# Designing a nanobody against an archaeal DUF3227 domain-containing protein

Target sequence: MNSANFDDLVSQSVTEAMSEILGTNTWKAINFFFDTKTAARKPEAFATLLDKMFGLTSKVLQRKIGEILLGKVGSVQQSSNNLDFRQSLQLAKARFPMPSLSGQLKS

Starting nanobody, numbered sequentially like the target: QVQLQESGGGLVQAGGSLRLSCTTSGFTFDDLFLSWFRQAPGEEREFVGAIVGFQGKADYADSVKGRFTISRDNAKNTFYLQMNSLKTEDTAVYYCAASLNILDIFTGGPDYWGQGTQVTVSS

This is the structural model for those sequences.
Amino acid sequence: MNSANFDDLVSQSVTEAMSEILGTNTWKAINFFFDTKTAARKPEAFATLLDKMFGLTSKVLQRKIGEILLGKVGSVQQSSNNLDFRQSLQLAKARFPMPSLSGQLKS
Amino acid sequence: QVQLQESGGGLVQAGGSLRLSCTTSGFTFDDLFLSWFRQAPGEEREFVGAIVGFQGKADYADSVKGRFTISRDNAKNTFYLQMNSLKTEDTAVYYCAASLNILDIFTGGPDYWGQGTQVTVSS
Repeated sequence: MNSANFDDLVSQSVTEAMSEILGTNTWKAINFFFDTKTAARKPEAFATLLDKMFGLTSKVLQRKIGEILLGKVGSVQQSSNNLDFRQSLQLAKARFPMPSLSGQLKS
Repeated sequence: QVQLQESGGGLVQAGGSLRLSCTTSGFTFDDLFLSWFRQAPGEEREFVGAIVGFQGKADYADSVKGRFTISRDNAKNTFYLQMNSLKTEDTAVYYCAASLNILDIFTGGPDYWGQGTQVTVSS
């Protein structure tokens, strides 16, 4: 059984980032070409897809996805703003499923 | 120097079929976002469908889903539009186009365009 909560969290983070940067209508037009539901399972392939689809814009998108994802797992510090998607996912996975108990969001 | 050339247009009766070809040169074919557009007289240019070269996935405008299919032949640097169950409202000049970025298809139009091929569907 996959970790449906984490995979879903990643998929949601992608959708939110794409909608915010590209606009909701643009994301609706192109989301068919992206498999956001498996982004967490194949993060290197997903990052390569972003590079091929968006060129230089991919870096902006990967950073935004990472920011949203890390925020969802309760990380209040993102000491490197240049994390790519794979690096952000790795950090987020380490904090899932204990985002509040790990001392990140005790308030 | 990037070139796109359509072929296969013509006159066809409603209910009939036509296959358009678009040959590309000057690109690595798998790096392209390949699309078909059409423009009827007095109308704005309309998206028909697109295929992502390295994925082989295609998507279509609602008006042509189920009737039109995009495919590719990498060995020939060619992609195709198979048009079935043609209707008189499919009459238009059909353009193939190529982009280096998927966003170009939907925000300002593809970077590279063919000359167009006329498709006329008679009743």

All structures and outcomes here come from computation, not from experiment.

1. Which way does affinity shift with F to D at nanobody position 33 and V to W at 52? Downward, by prediction. Neither this variant nor the starting design can be placed reliably on the target, so contacts cannot explain the drop. The starting design remains the current lead.

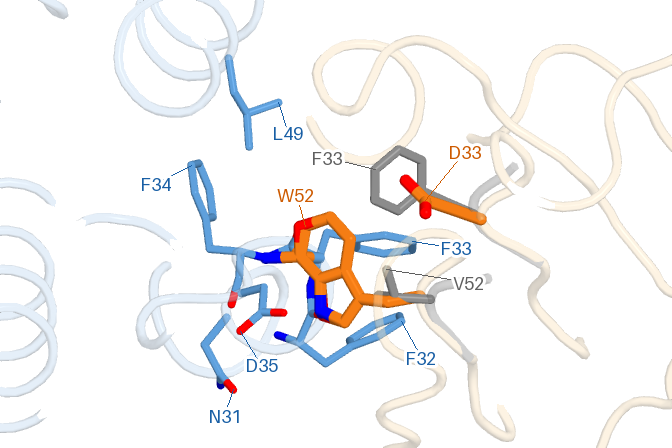
Mutations at 33 and 52 near target F32, F33 and L49, with the old binder overlaid on the new pose (old side chains gray, new orange, target blue). Here and below, any dashes link polar atoms that lie close in one sampled model; the text counts only contacts that most of the models share.

2. Does changing Q to L at position 55, L to V at 103 and F to Y at 106 enhance binding? Yes, predicted binding improves. A defined pose emerges, with L55 against target F33, L49 and M53, V103 against target T26 and F54, and Y106 against target A29, I30 and F33. This largely hydrophobic, helical surface plausibly suits all three, and they carry forward together.

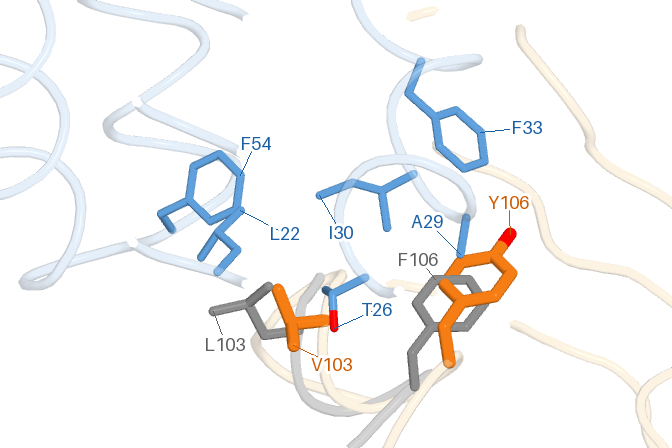
Mutations to V103 and Y106 near target T26, A29, I30 and F54.

3. What happens to binding with F to I at position 33 and G to P at 53? It is predicted to rise sharply, and both mutations join the current lead. I33 keeps the contact with target M53, while P53 has no lasting partner. Nanobody D31 gains a salt bridge to target K52, and nanobody F54 leaves target M53. A smaller side chain and a stiffer loop may together adjust the fit.

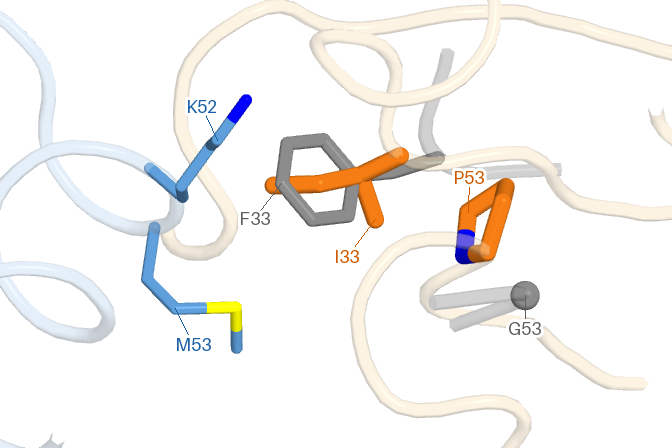
Mutations to I33 and P53 near target K52 and M53.

4. Would I to V at position 33 and V to I at 103 give a better binder? No, a much worse one is predicted. The shorter V33 loses target M53, while I103 keeps target L22 and F54 but loses T26. Even a single carbon appears to matter at one or both sites.

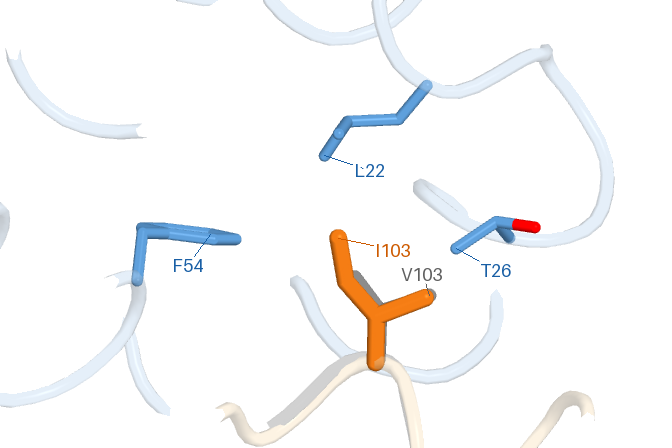
V to I at 103, near target L22, T26 and F54.

5. In which direction do I to D at position 33, A to M at 50 and F to Y at 54 move affinity? Steeply downward, in the model, with no reliable pose left. Nanobody F54 lies against target T48, L49 and K52 in the current lead, and A50 grazes target F33. Added bulk there could hurt, as could a charge beside the nonpolar target M53.

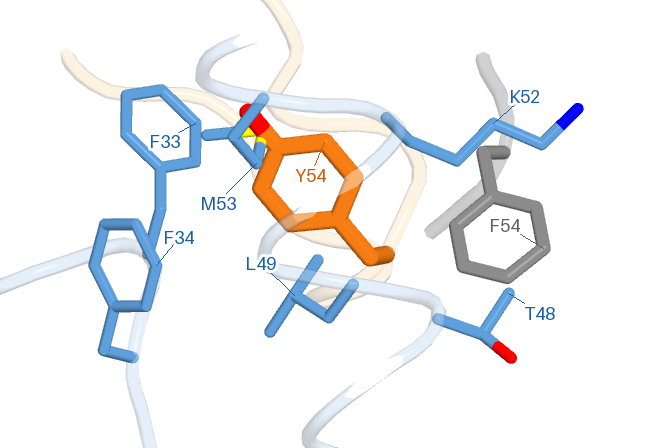
F to Y at 54, overlaid on the earlier pose near target T48, L49 and K52.

6. Is binding enhanced by D to W at position 31, N to I at 101 and I to S at 102? No, it is predicted to weaken. The salt bridge to target K52 disappears, along with N101's hydrogen bond to the target F54 backbone and I102's contacts with target I30, F33, M53 and F54. The nanobody adopts another pose, reaching target R86 and Q90.

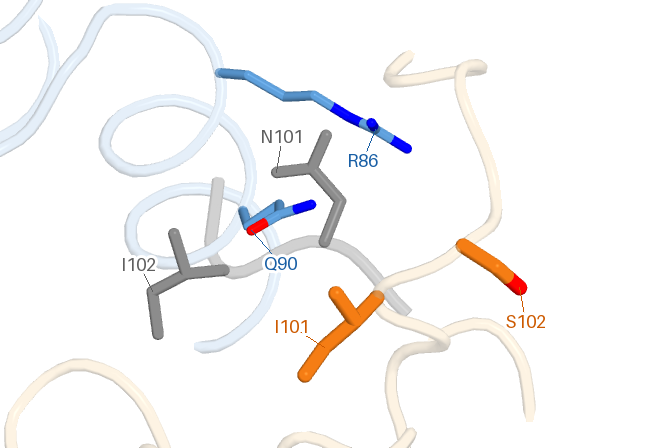
Mutations to I101 and S102 near target R86 and Q90, with the old binder overlaid on the new pose.

7. How does binding respond to I to D at position 33 and L to M at 55? It is expected to fall sharply, and the pose becomes uncertain. The original residues cover target M53, F33 and L49. Aspartate again seems poorly suited to this oily patch, though the methionine may share the blame.

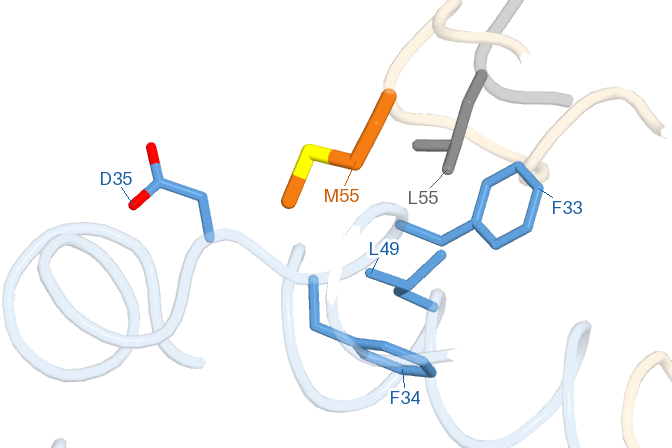
L to M at 55, overlaid on the earlier pose near target F33 and L49.

8. Would K to L at position 57 and V to M at 103 improve on the current lead? No, the prediction is a far worse binder with no settled pose. K57 rests on target F32 and F33 and hydrogen-bonds to the F32 backbone, a bond leucine's side chain cannot make. Methionine may also be too long for valine's niche.

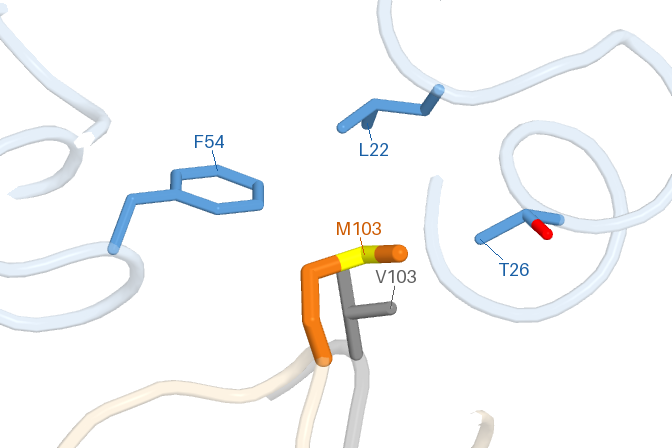
V to M at 103, near target L22, T26 and F54.

9. Which way does affinity go with A to G at position 58 and T to V at 107? Far downward, by prediction. Both positions only brush the target before and after, but 58 loses its touch on target F33, and neighboring nanobody D59 comes off target F32. Glycine's flexibility may loosen this stretch.

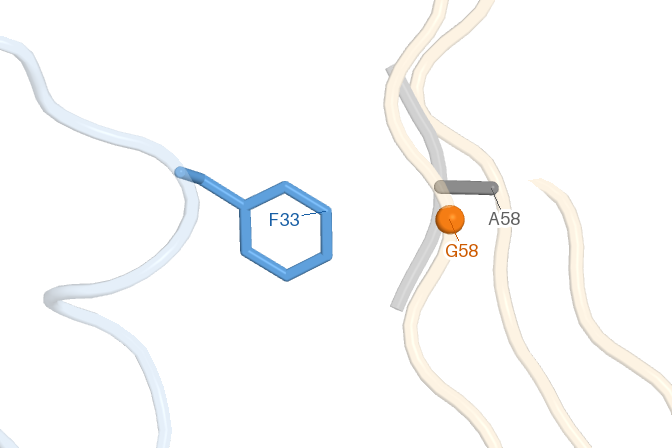
A to G at 58, near target F33.

10. Do D to A at position 30, F to S at 54 and Y to N at 106 strengthen binding? No, modelled binding is much weaker. Two aromatic rings go, one from target T48, L49 and K52, the other from target A29 and I30. Their small polar replacements probably cannot hold those surfaces, and the nanobody shifts to target Q87, Q90 and K93.

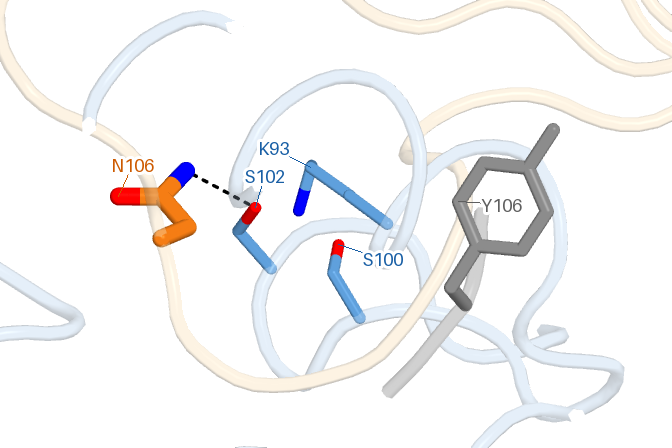
Y to N at 106 near target K93, with the old binder overlaid on the new pose.

11. What becomes of binding with F to M at position 54, L to Y at 100 and Y to V at 106? It is predicted to drop steeply. M54 loses target T48, V106 loses target I30, and position 100 stays peripheral. Hydrophobicity alone may not replace the broad faces of the two rings.

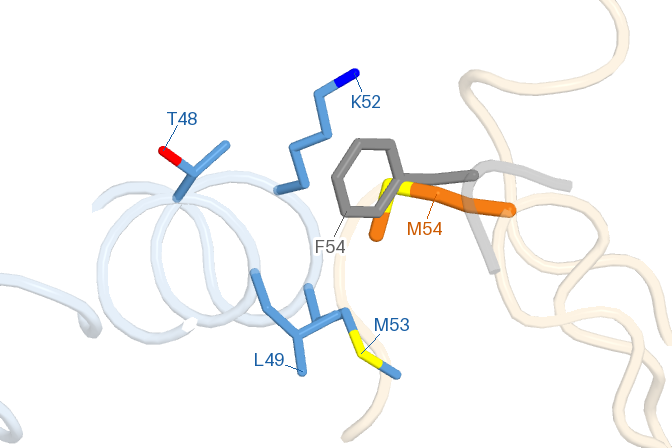
F to M at 54, near target T48, L49 and K52.

12. Would ordering D to E at position 30 and L to A at 55 deliver a better binder? No, a much worse one is expected. Position 30 gives up only a glancing contact with target K52, whereas A55 loses both target F33 and L49. The missing leucine seems the likelier cause.

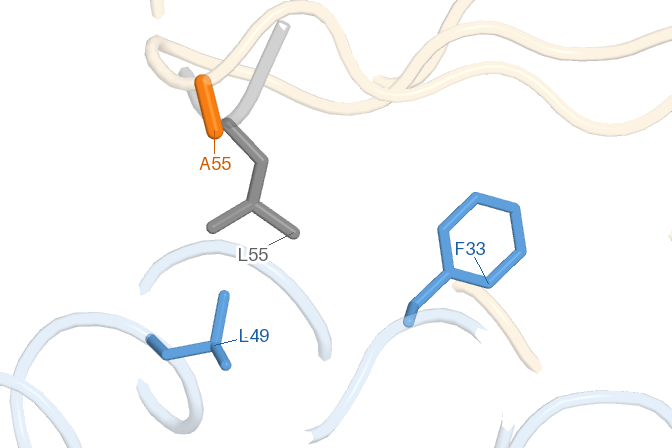
L to A at 55, near target F33 and L49.

13. Where does affinity move with A to V at position 50 and I to V at 102? Neither up nor down appreciably, by prediction, so the current lead stays. V102 loses target F33 but keeps its other contacts, including the backbone hydrogen bond with target M53. V50 now presses against that same F33, possibly compensating.

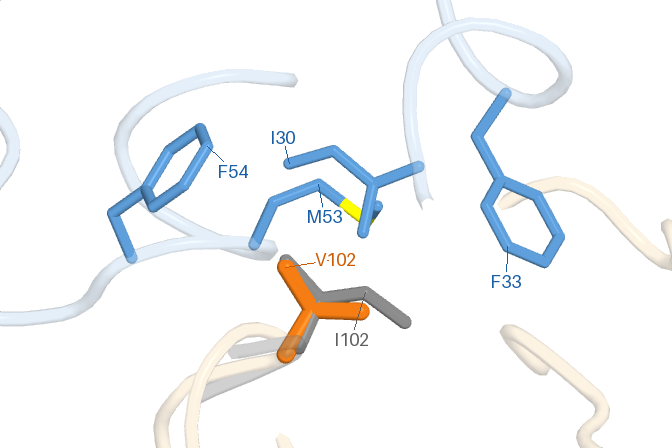
I to V at 102, near target I30, F33, M53 and F54.

14. Does the variant with D to I at position 59 and N to I at 101 bind more tightly? No, predicted binding falls greatly, and no dependable pose remains. D59 normally leans on target F32 and F33, and N101 bonds to the target F54 backbone. Isoleucine has no polar side-chain group, which may explain part of the loss.

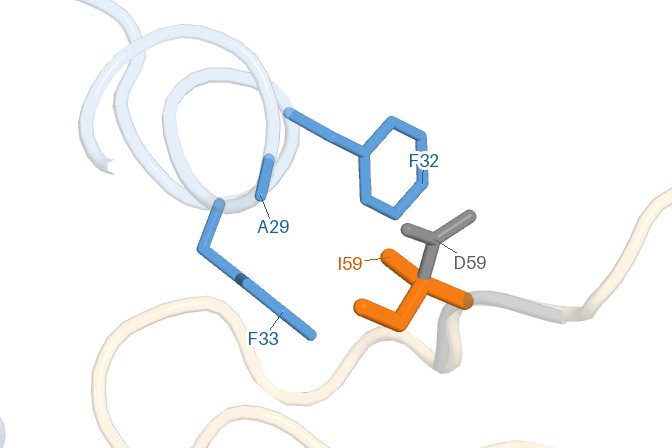
D to I at 59, overlaid on the earlier pose near target F32 and F33.

15. What happens to binding with T to P at position 28, I to A at 33 and V to L at 103? It goes down in the model. Position 28 has no stable contact either way, but A33 loses target M53, L103 loses target T26, and nanobody I102 loses target I30. As in trial 4, side-chain shape seems important.

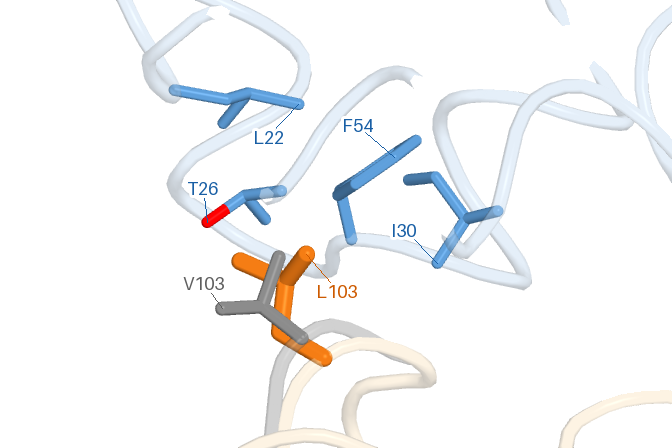
V to L at 103, near target L22, T26, I30 and F54.

16. Would S to A at position 99 and G to N at 109 yield a better binder? Yes, a better one is predicted, and it becomes the current lead. Neither position steadily touches the target before or after, so their contacts do not explain the gain. They may influence the loop between them, where N101 now also hydrogen-bonds to target T57.

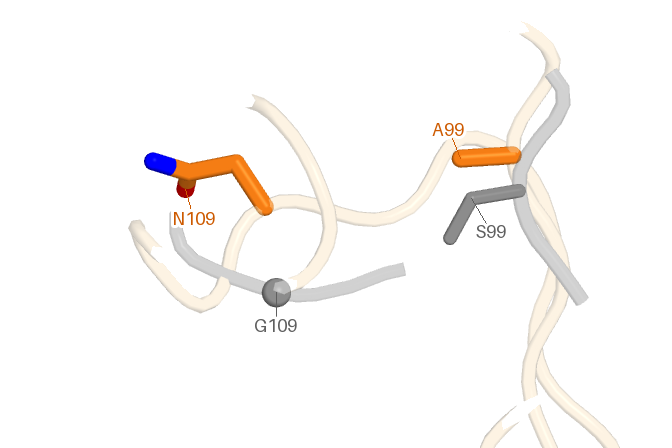
S to A at 99 and G to N at 109, with no target residue close enough to draw.

17. In which direction is affinity shifted by F to Q at position 54, N to W at 101 and I to F at 102? Strongly downward, by prediction, without a clear pose. Glutamine replaces the ring lying on target L49 and K52, and tryptophan probably breaks N101's hydrogen bonds. The two new rings may also crowd target M53 and F54.

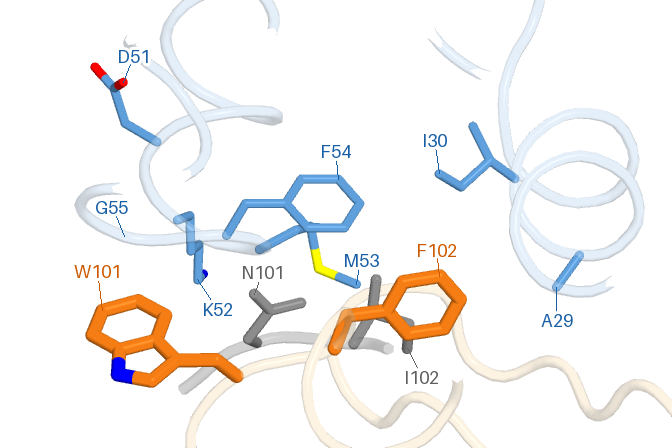
Mutations to W101 and F102 near target I30, M53 and F54.

18. Do D to S at position 30, I to F at 33 and K to I at 57 enhance binding? No, computed binding is far weaker and the placement uncertain. D30 is marginal, but I57 lacks lysine's hydrogen-bonding group for target F32. Restoring phenylalanine beside target M53 may also undo part of the gain from trial 3.

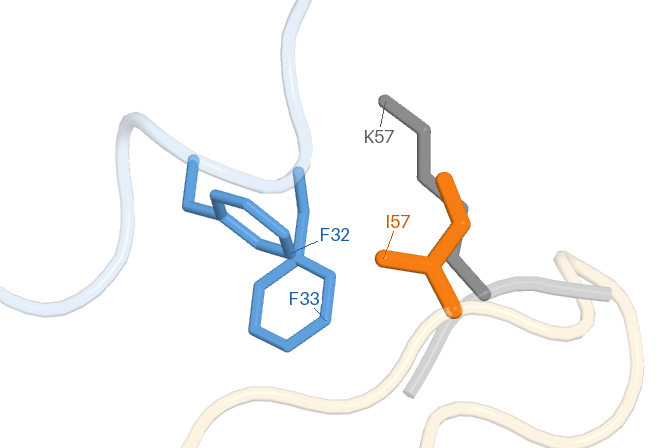
K to I at 57, near target F32 and F33.

19. How does binding fare with K to S at position 57, A to V at 58 and N to A at 101? It is predicted to fall sharply, with no convincing pose. Serine is probably too short to reach target F32 as lysine does, and alanine cannot reproduce N101's side-chain bonds to target F54 and T57. Any effect of V58 cannot be separated.

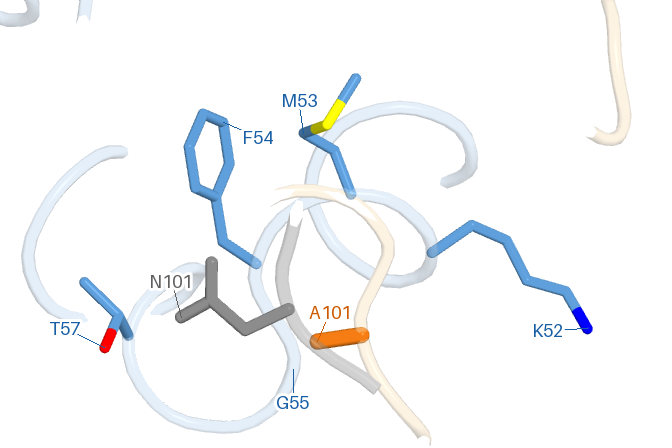
N to A at 101, near target F54 and T57.

The best design overall comes from trial 16 and also carries the mutations from trials 2 and 3. It is predicted to bind far better than the start, with moderate confidence in its interface.

Final sequence: QVQLQESGGGLVQAGGSLRLSCTTSGFTFDDLILSWFRQAPGEEREFVGAIVPFLGKADYADSVKGRFTISRDNAKNTFYLQMNSLKTEDTAVYYCAAALNIVDIYTGNPDYWGQGTQVTVSS

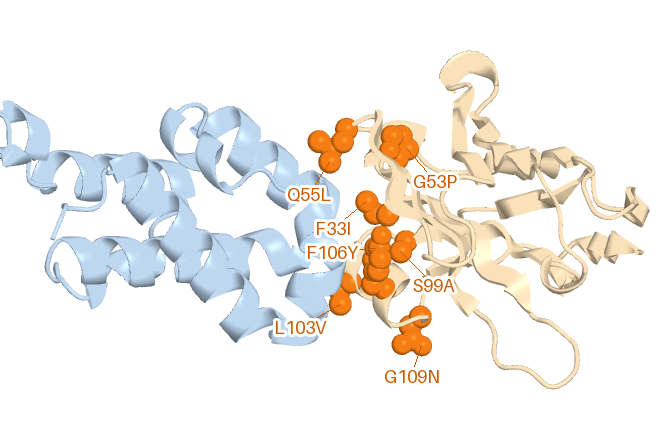
The final complex, with the target pale blue, the nanobody pale orange and side chains that differ from the start as orange spheres.

The predictions favor a binder that closely covers the target's hydrophobic helical surface around I30, F33, L49, M53 and F54. On the nanobody, that means aliphatic side chains at I33, V52, L55, I102 and V103, with aromatic rings at F54 and Y106. Valine at 102 is tolerated alongside valine at 50.

Polar nanobody residues complete the modelled interface: D31 pairs with target K52, K57 and N101 bond to the target backbone, and D59 rests on target F32 and F33. P53, A99 and N109 are worth keeping despite having no stable contact.

Because mutations always come in groups here, individual roles remain inferences. Still, the predictions argue against a charge at nanobody position 33, shrinking 33 or 55, enlarging 103, removing the rings at 54 and 106, or giving up the hydrogen bonds at 57 and 101.